Engineer: The target is a DinB-like domain-containing protein from Actinomycetes.

Target sequence: MTSTSELLADAFGRINEGSRMVVDGLTPADLSHRIAPGANTIGWLVWHLMRVQDNHVAEAAGTDEVWSSAGWYKRFALPFDERATGYGHSRDDVDTVHVEAELLVGYAQAVTDVTLRYVDGLSDADLDRVVDDSWDPPVTLAVRLISVVGDDLKHLGQAEYVRGLL

Starting binder: NRLLRLKDKLLFNAEQLLRYAEESGKTEDPEIKEALKKYKEALEELEKVDEKDKKKILEKMRQANKEAKIFAKAAFGIEIIYDLSIQ

Backbone model:
Amino acid sequence: MTSTSELLADAFGRINEGSRMVVDGLTPADLSHRIAPGANTIGWLVWHLMRVQDNHVAEAAGTDEVWSSAGWYKRFALPFDERATGYGHSRDDVDTVHVEAELLVGYAQAVTDVTLRYVDGLSDADLDRVVDDSWDPPVTLAVRLISVVGDDLKHLGQAEYVRGLL
Amino acid sequence: NRLLRLKDKLLFNAEQLLRYAEESGKTEDPEIKEALKKYKEALEELEKVDEKDKKKILEKMRQANKEAKIFAKAAFGIEIIYDLSIQ
């Protein structure tokens, strides 16, 4: 019988593979290309989805984000506050994201490694615990993690769509 | 303390959302203006609470999140609501 933890791990693995594939072979110019006015760029989208995953997994686990603890913030050298996840970013903010595919792939893999180790350690009781009582209904760990999967896939799908139009 | 970390995250995200709303020019609609006012008031009430009063902190965080959903829906639509309410 496949556990909830195993389903989550499979989903996060697919997100990592998709993130790697969507940037593969693209230059920084490709990754920063805006296919239409107001469209998000592939570089920003992949950075954003992994920042969201890193942020939420670290909070749930009570650990530091890989973004900070493994030096990715400094390597990316983006002009944002270290806490930035891309939430609320304007068109101008999106335009400032200039990174090499290799950095995106490396960060995505680092976040995924931590995510899979965390998820693999979770029992059913862990997944049922409320991790955020400031919402109605209260958010369990399982619900928080599936919301991250959903957010990741929505942004990855946007990136894949953009890539298909390059 | 997890509650205080969640409060800090809530306030940072609120700052980002409010900045984006101002930059997007969404503040002229009377419905958006009212939702914006209520959201800002909820955030101010949360910031006033003594860190030791965890019960009141949680109460004000719940109110701020409720107002965030209303404001975000009015100003930006369904996609922002998903990010705020499910994460």

Analyst: Every structure and outcome here is computed, not measured.

Engineer: Does R2M+K9Q+E79W weaken the binder's interaction with the target?

Analyst: Yes, the predicted interaction weakens greatly. Binder R2 forms a salt bridge with target E59 and a hydrogen bond to the A60 backbone. Methionine can do neither and only grazes E59 and V131. Binder Q9 keeps the bond to target N55 but loses H56, position 79 stays off the interface, and the binder repositions. Losing arginine may be the main cost.

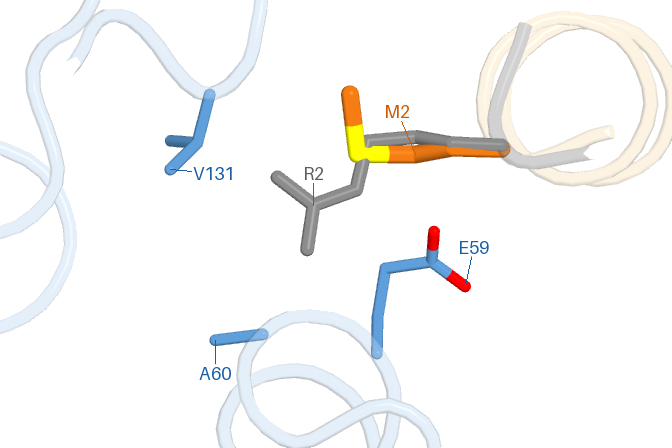
R2M beside target E59, A60 and V131, with the old side chain gray, the new one orange and target residues blue. The close-ups each come from a single predicted structure, whose polar contacts are dashed; some don't hold up in repeat predictions, and the text doesn't count them.

Engineer: Does the R2W+Q16L variant bind less well than the running best?

Analyst: Yes, it is predicted to bind far less well. Both mutations are in helix 1, where tryptophan removes the charge facing target E59 and leucine replaces a glutamine resting against target Y87. The variant cannot be placed reliably, so its contacts are unknown.

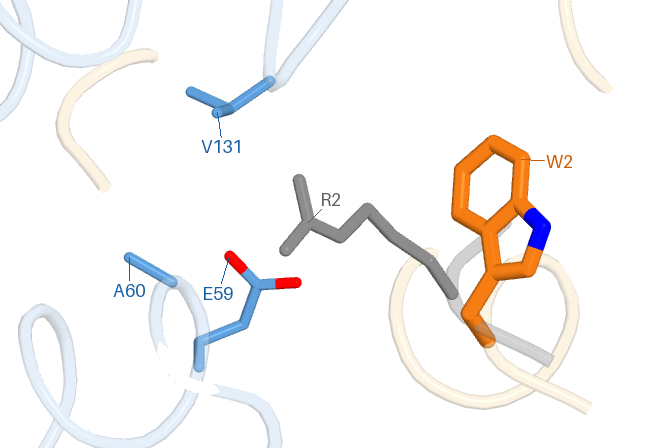
R2W, overlaid on the earlier design's pose, near target E59, A60 and V131.

Engineer: Does Y20K+E23K make the binder bind better?

Analyst: Yes, predicted binding goes up. Binder Y20 lies along target G88, H89 and S90, whereas K20 stays against G88 and hydrogen-bonds to the H89 backbone. Binder E23 sits near another negative charge, target D93, and K23 removes that likely repulsion while making little contact. Either could help, and both carry forward in the new running best.

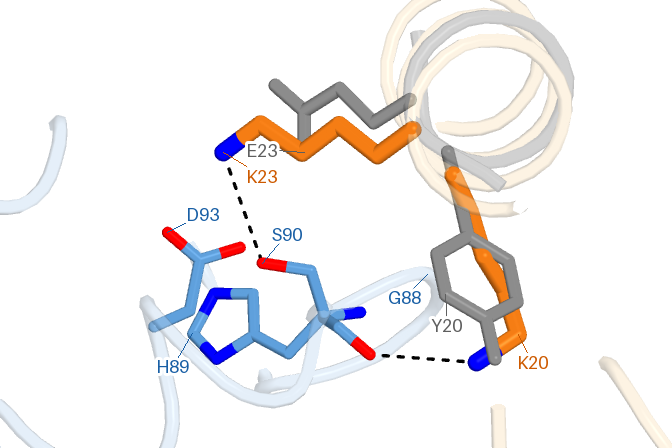
Y20K+E23K with target G88, H89, S90 and D93.

Engineer: Which direction does binding move with Q63E+I81P+Y82H?

Analyst: Upward, in the prediction. In the binder's tail, I81 has no lasting contact, but P81 nestles against target W135 and V139. Position 82 trades contact with target K154 for a hydrogen bond from its backbone to target S147. Binder D83 now pairs with K154 and binder L84 reaches target V52, though binder R5 loses its salt bridge to target E59. Position 63 stays off the interface. Proline's rigid ring may help seat the tail. All three mutations join the running best.

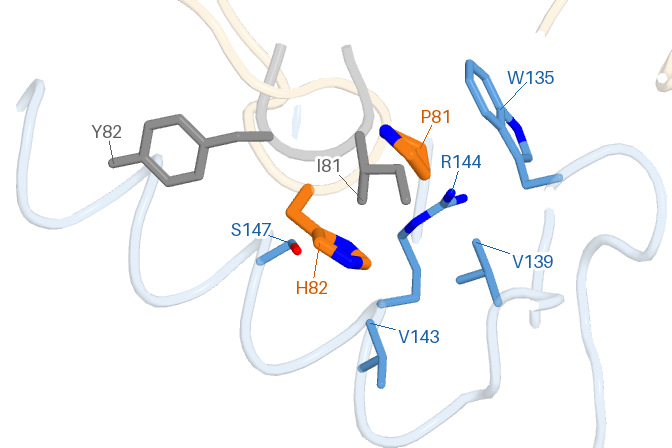
Y82H and I81P, with the old binder overlaid on the new pose, near target W135, V139 and S147.

Engineer: In what direction, if any, would K20E+R62L+N65T move binding?

Analyst: Sharply downward, as modelled, with no dependable placement of the binder. K20E reverses the charge beside target H89. In helix 3, leucine cannot replace R62's salt bridge to target D133, and threonine may not reproduce N65's hydrogen bonds to target S134. Their effects cannot be separated.

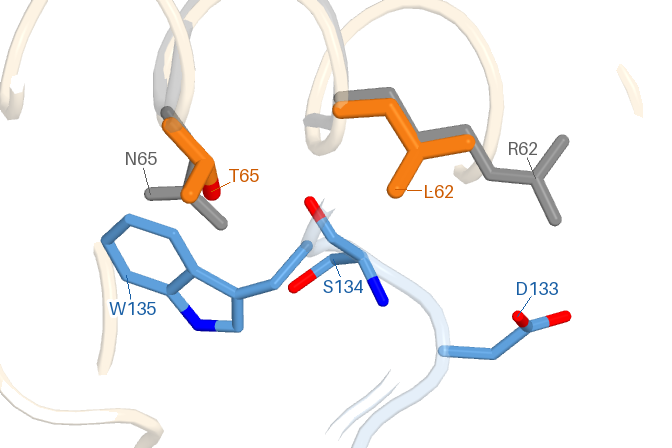
R62L and N65T, overlaid on the earlier design's pose, beside target D133, S134 and W135.

Engineer: What would you expect from N13I+R19Q+P81Q?

Analyst: Expect much weaker binding. In the running best, binder N13 touches target Y87, R19 pairs with target D93, and P81 meets target W135 and V139. Removing the charge and the ring could both hurt, but the variant's position is too uncertain to show new contacts.

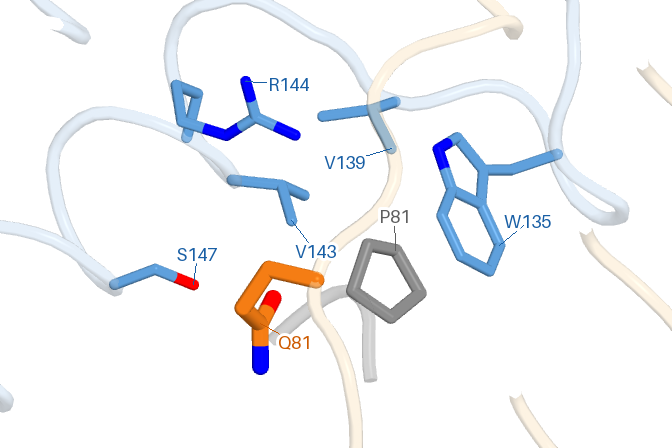
P81Q, overlaid on the earlier design's pose, near target W135 and V139.

Engineer: Does A68L+I80L+I86V weaken the interaction?

Analyst: No, the predicted interaction is essentially unaffected. Binder L68 reaches target W135, which alanine does not. L80 keeps touching W135 and V86 keeps touching target Y87, while binder Q16 and L17 lose Y87. These hydrophobic swaps seem tolerated, but the running best stays.

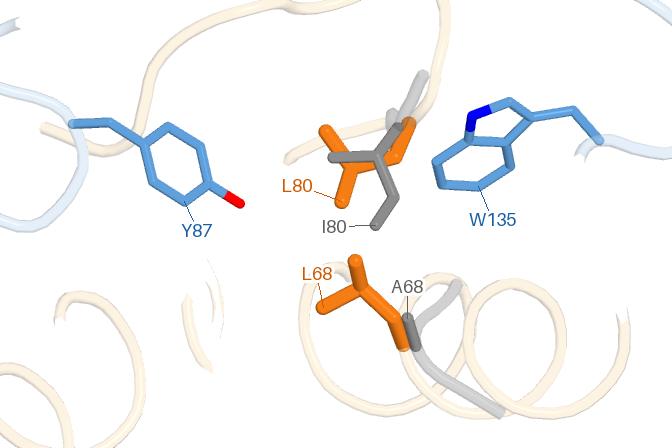
I80L and A68L with target Y87 and W135.

Engineer: Does R2F+L58F+Q87P bind less well than the running best?

Analyst: Yes, far less well in the prediction. Binder F2 only brushes target E59, without arginine's salt bridge or hydrogen bonds. Binder Q87 bonds to target N40 and H155 and leans on W44, and proline loses all of that. F58 keeps leucine's contacts with target D133 and S134. The binder moves and P81 and H82 lose their partners, suggesting that the tail comes loose.

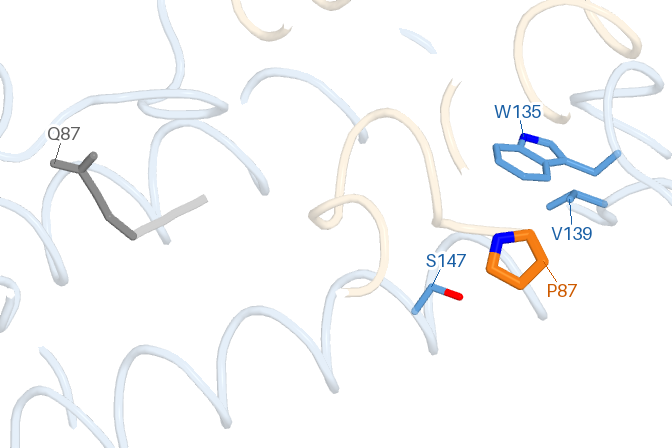
Q87P, with the old binder overlaid on the new pose, and target W135, V139 and S147.

Engineer: Does L6R+L11I improve binding?

Analyst: No, predicted binding is much worse. Binder R6 keeps leucine's contact with target E59 and D132 and adds salt bridges to D132 and D133. However, binder R2 loses its bridge to E59 and its bond to the target V131 backbone, even as binder K9 picks up E59. Position 11 stays off the interface.

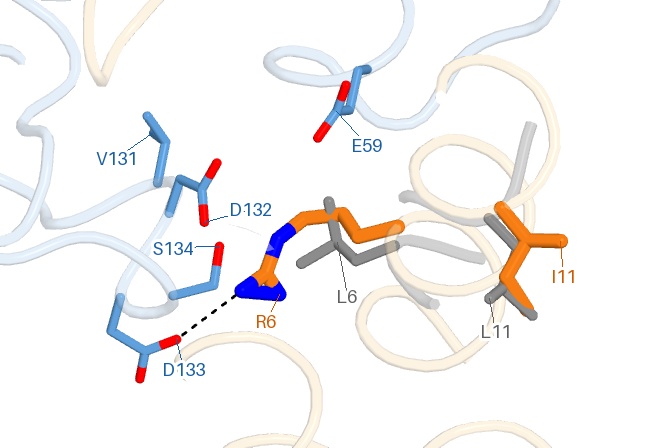
L6R and L11I with target E59, V131, D132 and D133.

Engineer: Which way does binding move with L6R+K54D?

Analyst: Downward, by the prediction, though less steeply than in the previous round. Binder R6 now bridges to target E59 as well as D132 and D133, and position 54 has no lasting contact before or after. Binder R2 again loses its E59 bridge and V131 bond. The repetition suggests that an arginine at 6 displaces R2, so extra salt bridges need not be a net gain.

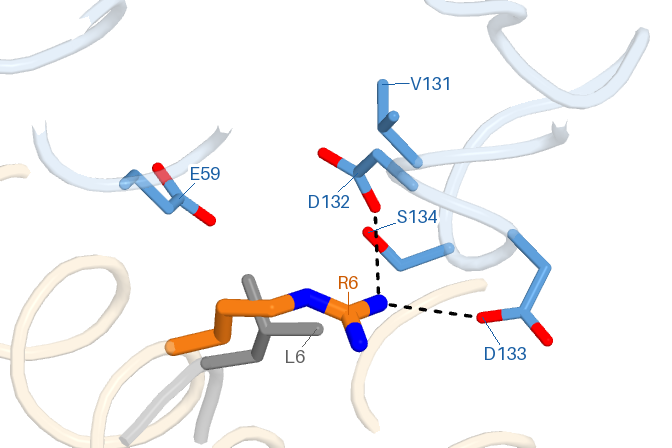
L6R with target E59, V131, D132 and D133.

Engineer: In what direction, if any, would R19K+P81L+H82Y move binding?

Analyst: Downward, as computed. Binder K19 keeps the charge but not the bridge to target D93, perhaps because it lacks arginine's reach. L81 loses target W135 and V139. Y82 returns to target K154 and gives up the S147 bond, while binder D83 loses its pairing with K154. Hydrophobicity alone does not seem to replace proline.

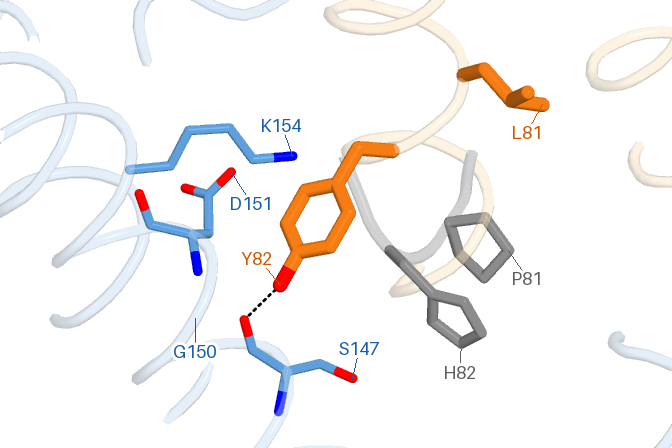
H82Y and P81L, with the old binder overlaid on the new pose, near target S147, D151 and K154.

Engineer: What would you expect with R2N+R62E+S85G?

Analyst: Expect far weaker binding. Binder N2 only skims target E59 and V131. E62 still touches target S134 but loses the bonds to D133, whose negative charge it now shares. Glycine removes the hydroxyl of binder S85, which hydrogen-bonds to target H48 and D151. Binder I80 and P81 also leave target W135, so the cost may be spread over several sites.

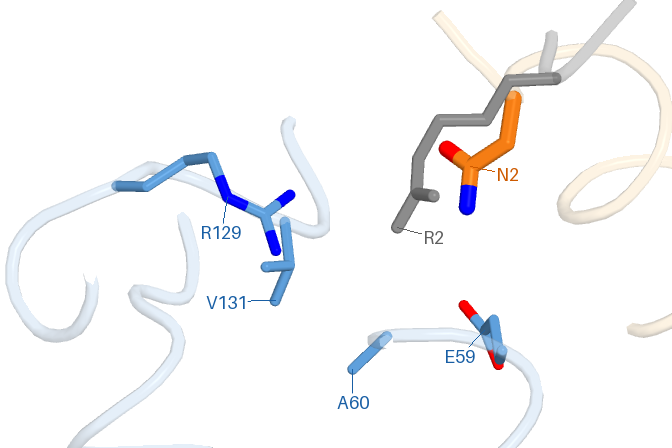
R2N with target E59, A60, R129 and V131.

Engineer: Does R19M+R62H+P81M weaken the interaction?

Analyst: Yes, the modelled interaction weakens greatly. Binder M19 loses target D93, and M81 loses W135 and V139. H62 rests against target S134 and W135 without arginine's bonds to D133, probably because histidine is shorter and mostly neutral. The binder also settles in a different position.

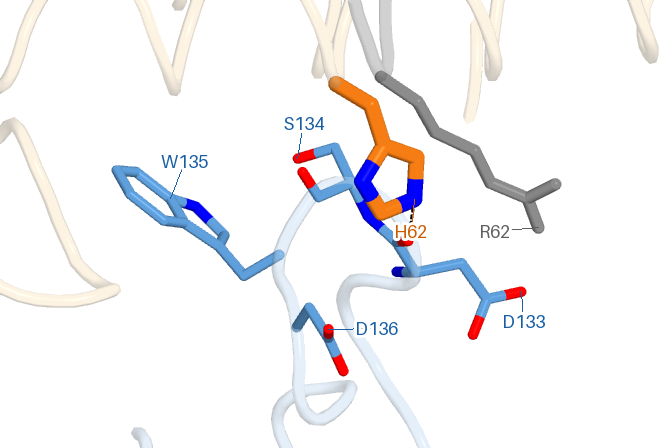
R62H with target D133, S134, W135 and D136.

Engineer: Does K20Y+N65H bind less well than the running best?

Analyst: Yes, it is predicted to bind less well. Binder Y20 again lies along target G88, H89 and S90, without lysine's backbone bond. H65 keeps asparagine's bonds to target S134 and its contact with W135. That points tentatively to position 20, although binder P81 also loses target V139 and H82 loses target S147.

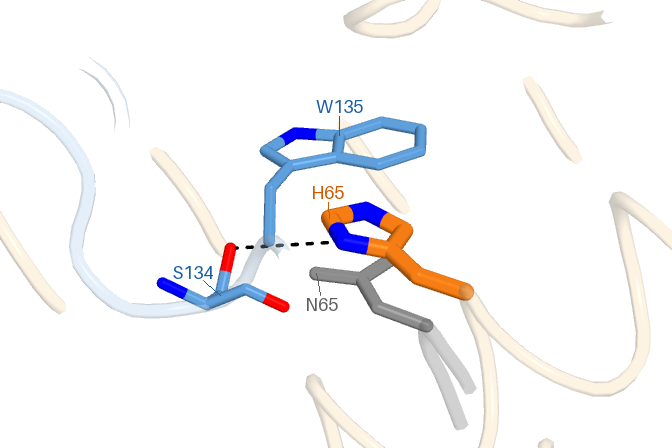
N65H with target S134 and W135.

Engineer: Does K48A+I80L make binding better?

Analyst: No, predicted binding stays about the same. Binder position 48, in helix 2, is off the interface, and L80 meets target W135 as isoleucine does. Binder Q87 exchanges target W44 and H155 for a bond to Q158. Either side chain seems acceptable at 80, and the running best is unchanged.

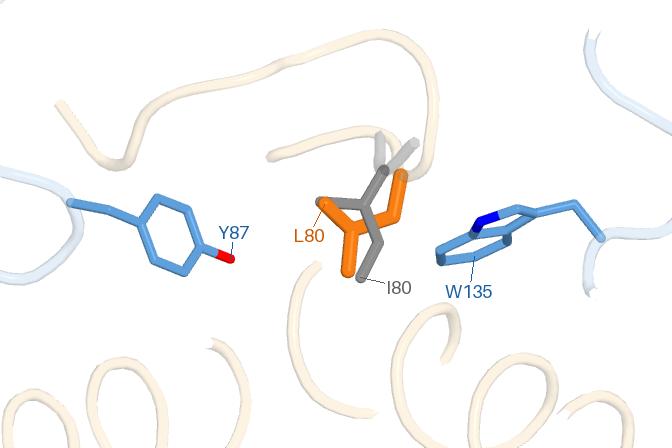
I80L with target Y87 and W135.

Engineer: Which direction does binding move with N13V+K20S+P81E?

Analyst: Steeply downward, in the prediction. Binder V13 meets target G88 instead of Y87, and the short S20 loses lysine's contacts. As the binder rearranges, E81 leaves target W135 and V139 for W44, H155 and G88, while binder I80 and H82 lose their partners. The new hydrogen bonds at 81 apparently do not compensate.

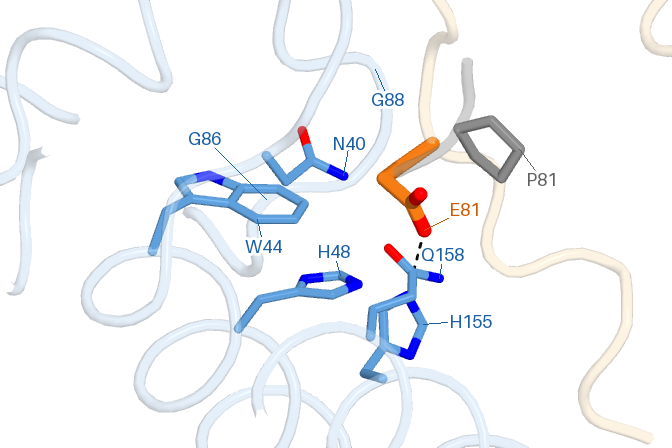
P81E, with the old binder overlaid on the new pose, near target W44, G88 and H155.

Engineer: Which design is best overall?

Analyst: The one carrying Y20K+E23K+Q63E+I81P+Y82H. It is predicted to bind far better than the start, with a confidently modelled interface.

Final sequence: NRLLRLKDKLLFNAEQLLRKAEKSGKTEDPEIKEALKKYKEALEELEKVDEKDKKKILEKMREANKEAKIFAKAAFGIEIPHDLSIQ

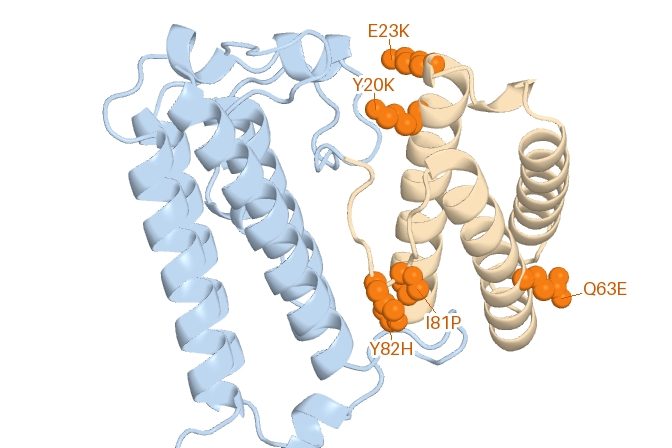
The final complex, with the target pale blue, the binder pale orange and side chains that differ from the start as orange spheres.

Engineer: What does this target want from a binder?

Analyst: Since the mutations come in groups, single-position preferences are inferences. The predictions favor arginines at binder positions 2, 19 and 62, facing target E59, D93 and D133. They favor lysine at 20 for the target H89 backbone, no negative charge at 23, and a hydrogen-bonding side chain such as asparagine at 65 for target S134.

In the binder's tail, they favor isoleucine or leucine at 80 and proline at 81 against target W135, followed by histidine at 82. The modelled fit continues with binder D83 pairing with target K154, binder L84 against target V52 and V148, binder S85 bonding to target H48 and D151, and binder Q87 reaching target N40.

They disfavor replacing those arginines, putting another arginine in place of leucine at 6, or adding new contacts at the cost of unseating the tail.